Client: How does a small protein grip a surface where charged and greasy side chains sit side by side? My target is an alphaproteobacterial shikimate kinase, and the site mixes arginines and carboxylates with nonpolar patches.

Target sequence: MIVETLDQRDSKGLRVDREDLRAALGQRAIVLVGMMGSGKSAVGRKLATRLGLPFVDADTEIETAAGMSIPEIFAQRGESEFRDGERRVIGRILTTRAPLVLATGGGAYMNAETRERIAQLGISVWLKAEPEVLMRRVRKRSNRPLLQTADPDATLRRMLTEREPVYALADLTLISRDDPLDVVVEDVVVALGQHLRPPPSGSQESCGSQKSCGSQES

Starting minibinder, 88 residues: MLEDFKLTEEERELIKKFVEDYEELMKSFSEDEKEDQNLFLPLYLHMAKEIAEELFKKHGKTEEEFKEYLENNGGYDILMKLKGMLKK

Modelled complex:
């Protein structure tokens, strides 16, 4: 766990320098993945500002390219056409607009070709929301009779169980427990800094090989 | 295949309530509720797949037949087929 236990700002000189991080990032994208409702766009926007990079929301780009909303794309063109467009739009962003921060829709990372491109052209960050946070949002609007006979909490948990093994393929995992947005953004910055630190020559281990980076230096 | 199943009255009523709930919910979102819409759309598409899975089981289909069906039919496709079955 990075949040709350990090003491990264208590003494001078152990802050992640944004210019050093951007130089190490090079031409790669920082790609936020995770369940819908995990805050990817909000975190992504603040992260981009913190790093001095452009921000793009893939769902917004898909809607702009289609000239209609995502539900309208589903209704008029079908889910298969949406997924093909999603894959193509993300691929184009990664190849033509990096370096940037890219927030993706909840299903985008489920596509293997998209995962491969992200691995080649960027650094993936899984924003892992606590299930209860997602459940509160579902419960807020789930007073309908069908939902009383179907358990939306159980459905959402099954979706998480199906998707988490795939989200876990991300380079970095950041767990959110209703933390303030600025705390989450800074935790991502620290994790990115640790991931991007070049290893010494030889066989020394890299922090970037783990899903959660420790609180050591950077 | 799904659309060929002969629904019981209980199945028909469940599907009707599900489709009506989906359509009412998706129409209820204002422009500033896009994050909620983006949460609920995938949720309902997954529920549609779960309903279809139960229908396959009750109509004598194997788990493998359903998995093969999913390779060619996403959650939205299934939702629309369920809606179409109500008109029969």
């Amino acid at each position: 766990m990075i949040v709350e236990t990090l003491d990264q700002r208590d003494s001078k000189g152990l802050r992640v320098d944004r210019e050093d991080l951007r130089a190490a990032l090079g031409q790669r994208a920082i790609v936020l993945v995770g369940m819908m409702g995990s805050g990817k766009s909000a975190v992504g926007r603040k992260l981009a500002t913190r790093l001095g990079l452009p921000f793009v929301d893939a769902d917004t780009e898909i809607e702009t390219a289609a000239g209609m909303s995502i539900p309208e794309i589903f209704a008029q063109r079908g889910e298969s056409e949406f997924r093909d467009g999603e894959r193509r739009v993300i691929g184009r962003i990664l190849t033509t607009r990096a370096p940037l921060v890219l927030a993706t829709g909840g299903g985008a990372y489920m596509n293997a070709e998209t995962r491969e491109r992200i691995a080649q052209l960027g650094i993936s960050v899984w924003l892992k929301a606590e299930p209860e946070v997602l459940m509160r949002r579902v419960r807020k609007r789930s007073n309908r009779p069908l939902l009383q006979t179907a358990d939306p909490d159980a459905t959402l948990r099954r979706m998480l169980t199906e998707r988490e093994p795939v989200y876990a393929l991300a380079d970095l995992t950041l767990i959110s427990r209703d933390d303030p947005l600025d705390v989450v953004v800074e935790d991502v910055v620290v994790a990115l800094g640790q991931h991007l630190r070049p290893p010494p020559s030889g066989s020394q281990e890299s922090c970037g090989s783990q899903k959660s980076c420790g609180s050591q230096e950077s | 295949m799904l659309e060929d199943f002969k629904l019981t009255e209980e199945e028909r009523e469940l599907i009707k309530k599900f489709v009506e709930d989906y359509e009412e919910l998706m129409k209820s979102f204002s422009e500033d509720e896009k994050e909620d819409q983006n949460l609920f759309l995938p949720l309902y598409l997954h529920m549609a797949k779960e309903i279809a899975e139960e229908l396959f089981k009750k109509h004598g289909k194997t788990e493998e037949e359903f998995k093969e069906y999913l390779e060619n039919n996403g959650g939205y496709d299934i939702l629309m087929k369920l809606k179409g079955m109500l008109k029969k």

Consultant: It has to cover nonpolar surface without stranding charges away from water or a partner. Every structure here, and every gain, loss or tie, is a computed estimate, not a measurement. Each candidate mutates the binder and is compared with the parent, the best design so far.

Client: Do F40D, L41N and L45H hurt binding?

Consultant: Yes, the predicted loss is large. In the parent, these helix 2 residues cover target V138, R141, P71 and F74. The candidate has no reliable pose, so its contacts are unknown. Making a greasy face polar plausibly removes much of the incentive to bind.

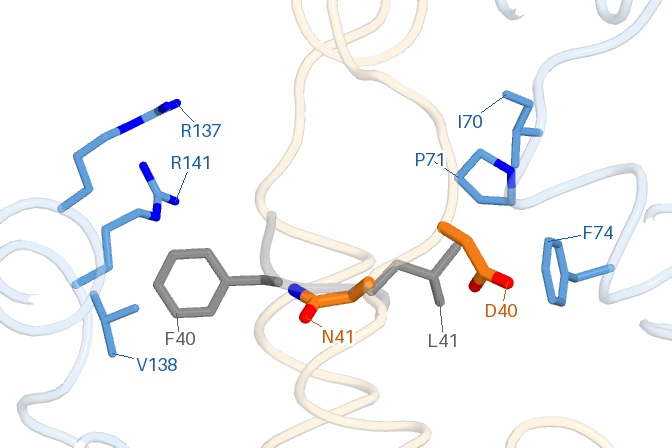
F40D and L41N overlaid on the parent's pose near target P71, F74, V138 and R141, with old side chains gray, new ones orange and target residues blue. Only one of the repeated predictions is pictured each time, with dashes for its possible hydrogen bonds; the discussion ignores those that don't recur across predictions.

Client: How would you characterise L25W, Y44I and E50L?

Consultant: Predicted binding is impaired. Binder E50 hydrogen-bonds to target T155 and pairs with R158, whereas leucine only rests against them, which may be the cost. The new tryptophan merely grazes the target, and the isoleucine finds no lasting partner.

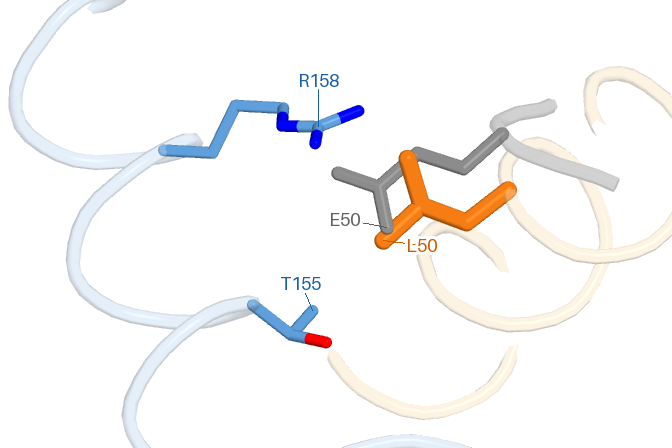
E50L beside target T155 and R158.

Client: What do you predict for complex formation with K17R, D36W and L39Y?

Consultant: It is predicted to be disfavoured. Tryptophan lies against target R137, V138 and R141 but gives up the aspartate's salt bridge to R137. Tyrosine trades target R137 for G37, and arginine reaches target T149. Added bulk apparently does not make up for the lost charge pair.

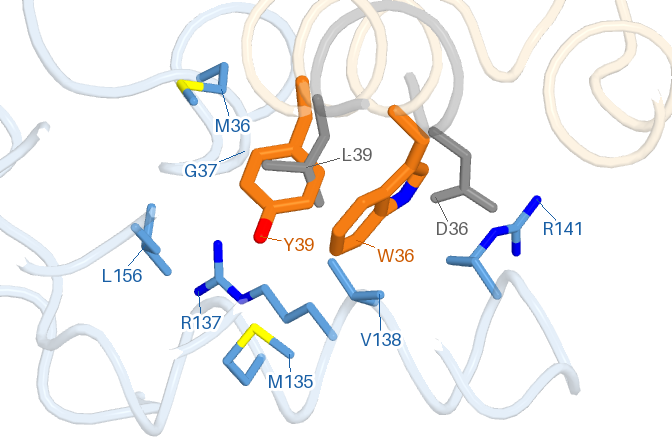
L39Y and D36W among target M36, G37, R137, V138 and R141.

Client: Should F18I, Q37M and F40A be avoided?

Consultant: Not necessarily; the prediction is neutral, and the parent stays. Alanine loses the ring's contact with target V138 and R141, methionine keeps glutamine's contact with target P71, and isoleucine picks up target L147. Either the ring is dispensable or the other mutations compensate.

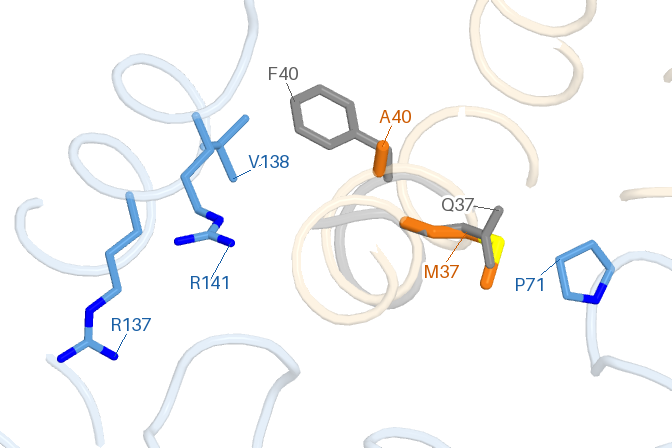
F40A and Q37M near target P71, V138 and R141.

Client: Do D36E and L43M hurt binding?

Consultant: Yes, predicted binding falls. Glutamate keeps the charge yet loses the salt bridge to target R137, suggesting that side-chain length matters here. Methionine still meets target P152 but lets go of T155, so either mutation could be responsible.

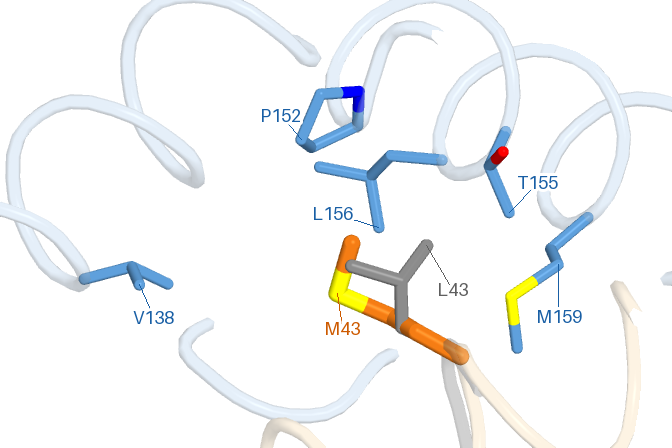
L43M near target P152, T155 and M159.

Client: Characterise the outcome of F29Y, Y44D and D77N.

Consultant: Predicted binding is severely impaired, with no dependable pose. In the parent, loop residue F29 leans on target R141, while binder Y44 and D77 only skim target L147 and E79. A carboxylate near that leucine could be costly, but the contacts cannot identify the cause.

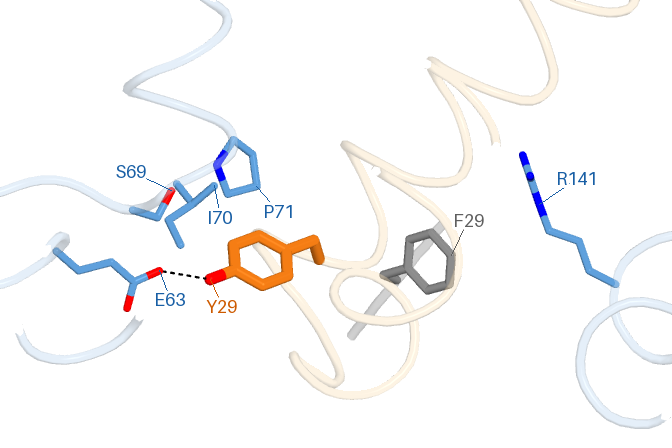
F29Y with target E63, P71 and R141.

Client: How do L14K, L41I and H46F affect complex formation?

Consultant: They are predicted to leave it about the same. Phenylalanine extends histidine's contact with target T155 and M159 to R158 and E162. However, isoleucine loses target F74, and binder E50 loses its hydrogen bond to target T155, so gains and losses may cancel. Binder position 14 stays off the interface.

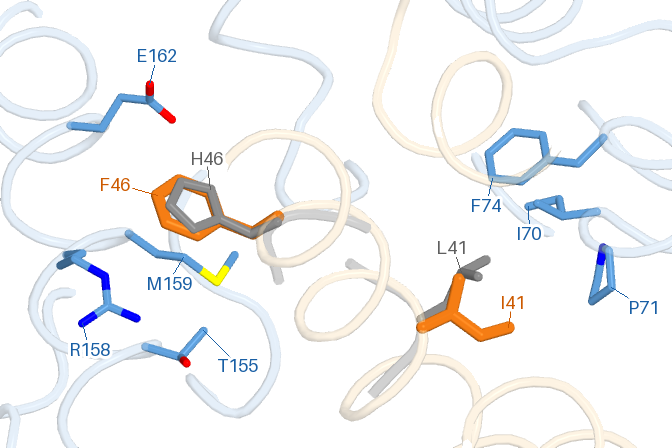
H46F and L41I with target P71, F74, T155, R158, M159 and E162.

Client: Should I avoid E11S and H46Y?

Consultant: Not necessarily; they are computed to be neutral, so the parent is unchanged. Tyrosine covers target T155, R158 and M159 and hydrogen-bonds to E162, while binder position 11 has no lasting contact either way. The new bond may only repay the cost of taking both groups out of water.

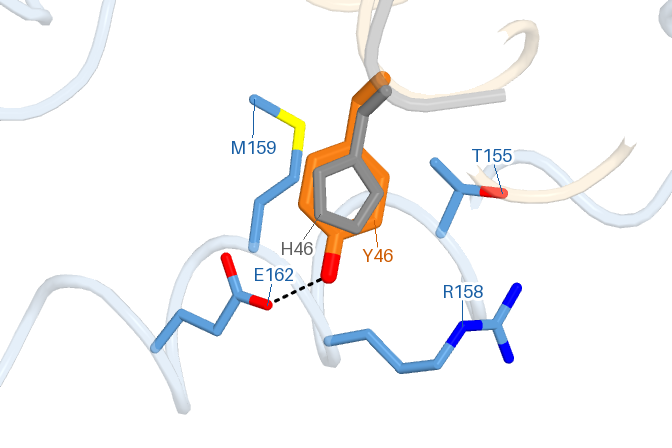
H46Y beside target T155, R158, M159 and E162.

Client: Do L25Y, Q37R and L41H hurt binding?

Consultant: No, they are predicted to help, and this becomes the parent. Where leucine only brushed the target, tyrosine lies against R144 and hydrogen-bonds to the backbone of R141. Arginine keeps the contact with target P71 and adds a salt bridge to E63. Histidine, polar but flat, still covers target P71 and F74. The likely shared benefit is adding polar partners while preserving packing.

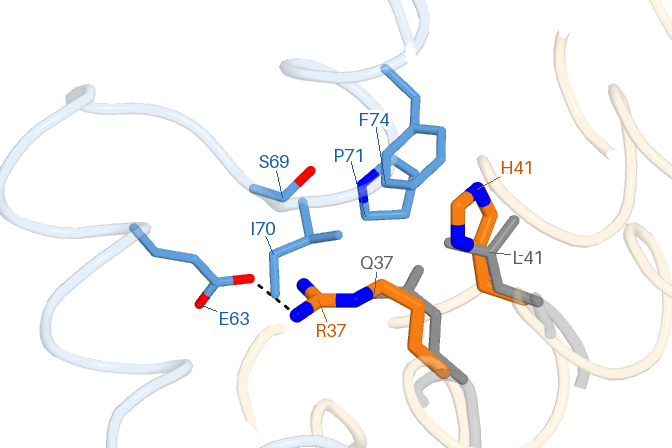
L41H and Q37R near target E63, P71 and F74.

Client: Characterise P42G, H46F and E54K.

Consultant: Predicted binding improves, and all three are carried forward. Phenylalanine gives up the hydrogen bond to target E162 that histidine makes in this parent, but spreads across target T155, R158, M159 and E162. Glycine loosens proline's contact with target M36, and lysine has no lasting partner. Binder E35 now hydrogen-bonds to the target backbone at G39, so removing proline may let helix 2 settle differently. H46F also appears in a neutral candidate, so it cannot simply take the credit.

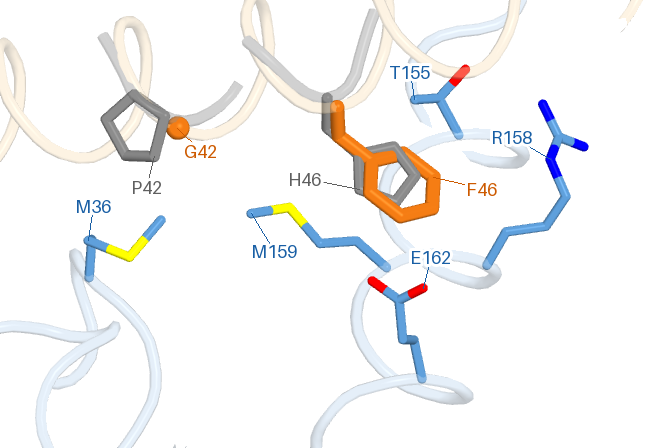
H46F and P42G with target M36, T155, R158, M159 and E162.

Client: What is the forecast for complex formation with D21F and E33F?

Consultant: It is predicted to be disfavoured. Binder D21 lies against target R144, whereas its replacement only grazes L146 and Q148. In the loop, E33F turns a salt bridge to target R141 into plain packing. These arginines seem to prefer acidic neighbours at these positions.

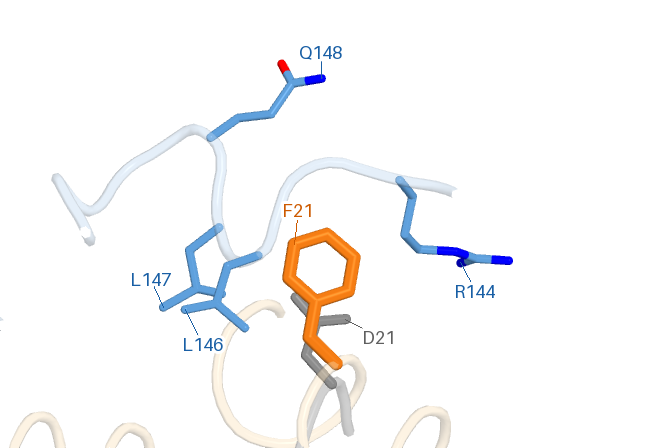
D21F near target R144, L146 and Q148.

Client: Should G74S and L79M be avoided?

Consultant: No, they boost predicted binding and both join the parent. Glycine in this binder loop hardly reaches target E79; serine hydrogen-bonds to it, as a backbone bond from binder G75 disappears. Binder D77 also no longer sits close to that like charge. Binder position 79 makes no lasting contact before or after, so any contribution from methionine is probably indirect.

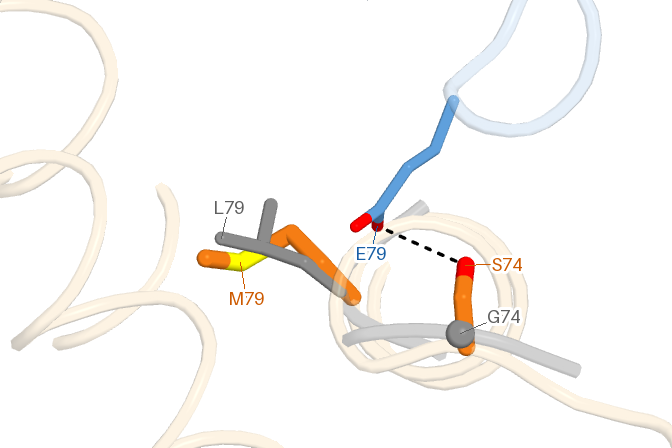
G74S and L79M with target E79.

Client: Do F18M, E35L and L45V hurt binding?

Consultant: Yes, predicted binding drops sharply. Binder E35 hydrogen-bonds to the backbone of target G37 and G39, which a leucine side chain cannot do. The shorter valine no longer reaches target F74, while methionine preserves the contact with target L146. Losing a polar anchor and a nonpolar one together probably explains the drop.

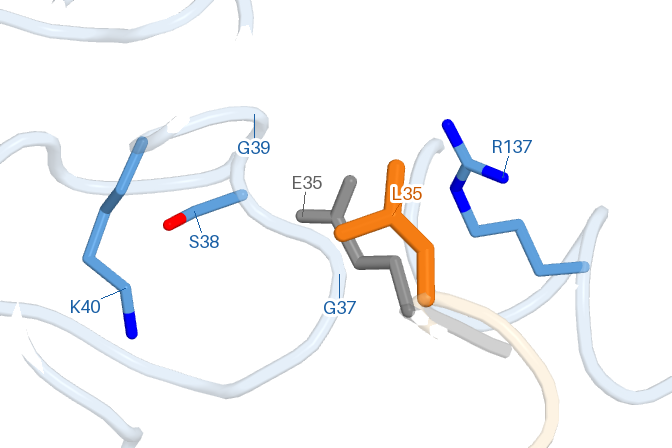
E35L beside target G37, S38, G39 and R137.

Client: How would you describe N38Y and F46Y?

Consultant: Predicted binding is greatly impaired. Binder Y38 still touches target M36 but loses asparagine's hydrogen bond to target D59. Binder Y46 covers the same residues as phenylalanine. Since tyrosine at 46 is tolerated in an earlier candidate, crowding at 38 is the stronger suspect, though the parent differs.

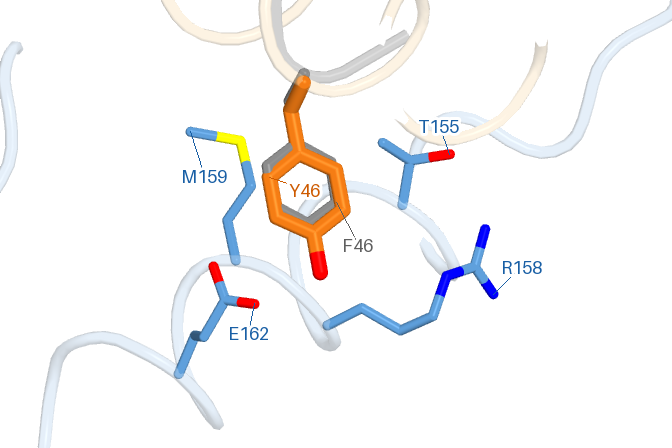
F46Y beside target T155, R158, M159 and E162.

Client: Predict the effect of N72K and K88Q on complex formation.

Consultant: It is expected to be essentially unaffected, and the parent stays. Neither position, in helix 3 or at the binder's tail, holds the target before or after. The bond from binder N38 to target D59 also vanishes, suggesting that it is not essential by itself.

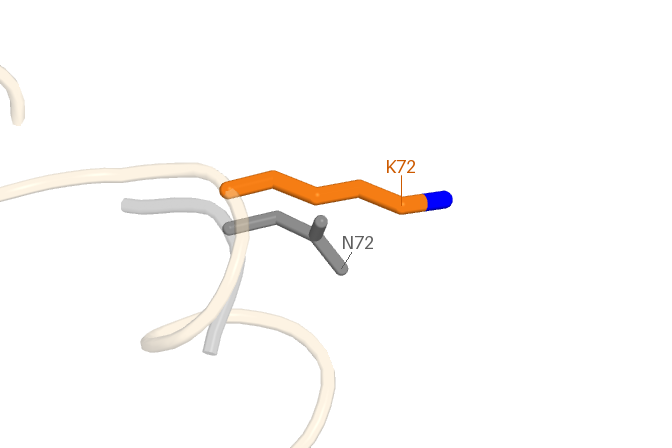
N72K, with no target residue close enough to draw.

Client: Should D21L, R37S and F40E be avoided?

Consultant: Yes, the computed loss of binding is large. Leucine forfeits the salt bridge to target R144, and serine gives up target E63 and P71 for a hydrogen bond to R141. Glutamate pairs with target R141 and R144 but abandons V138 and L147. Binder E24 and Y25 also lose their hold, so the new charge pairs seem to come at the expense of a better network.

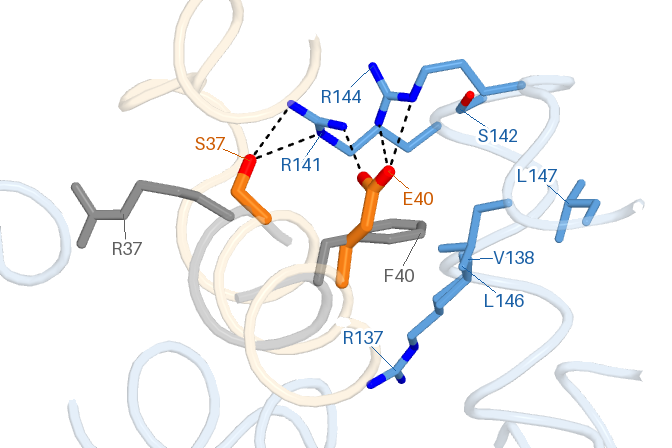
F40E and R37S near target V138, R141, R144, L146 and L147.

Client: Do E33G, E35M and S74M hurt binding?

Consultant: Yes, predicted binding weakens. Glycine loses the salt bridge to target R141, binder M35 loses the bonds to the target backbone at G37 and G39, and binder M74 swaps a hydrogen bond to target E79 for packing on E79, S80 and R83. Again, greasy contact seems a poor substitute for matched polar groups.

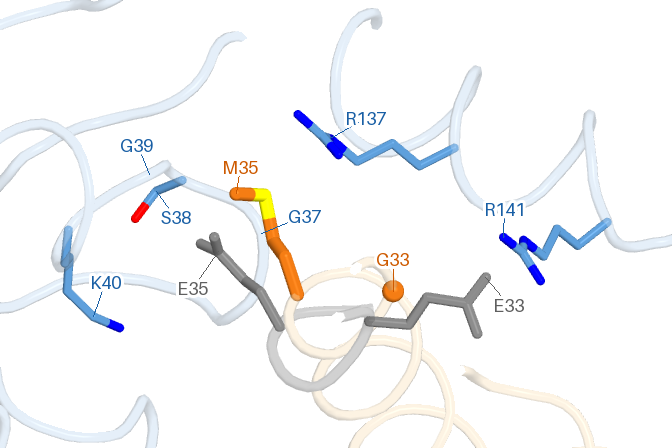
E35M and E33G near target G37, G39, R137 and R141.

Client: Which design comes out best overall?

Consultant: The one carrying L25Y, Q37R, L41H, P42G, H46F, E54K, G74S and L79M. It is predicted to bind far better than the start, with a confidently modelled interface.

Final sequence: MLEDFKLTEEERELIKKFVEDYEEYMKSFSEDEKEDRNLFHGLYLFMAKEIAEKLFKKHGKTEEEFKEYLENNSGYDIMMKLKGMLKK

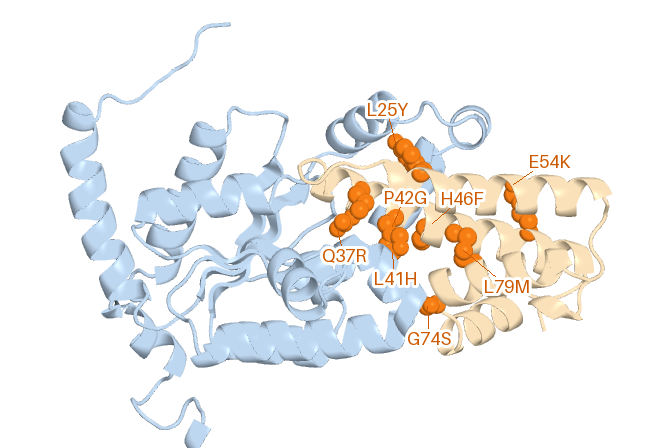
The final complex, with the target pale blue, the binder pale orange and side chains that differ from the start as orange spheres.

Client: So what does this target want from a binder?

Consultant: The predictions favour a packing face on helix 2, edged with matched polar groups. Binder L39 and F40 cover target V138, H41 and L45 cover target F74, and L43 and F46 cover the helix bearing target T155. Around them, binder acids at 21, 24, 33, 36 and 50 meet the target's arginines, with aspartate apparently the better length at 36. Binder E35 and Y25 bond to the target backbone, while binder R37 and S74 engage target E63 and E79.

The predictions discourage replacing those polar partners with greasy side chains, placing acids at binder positions 40 or 44, shortening 45 or enlarging 38. Because the mutations come in groups, each of these preferences remains an inference.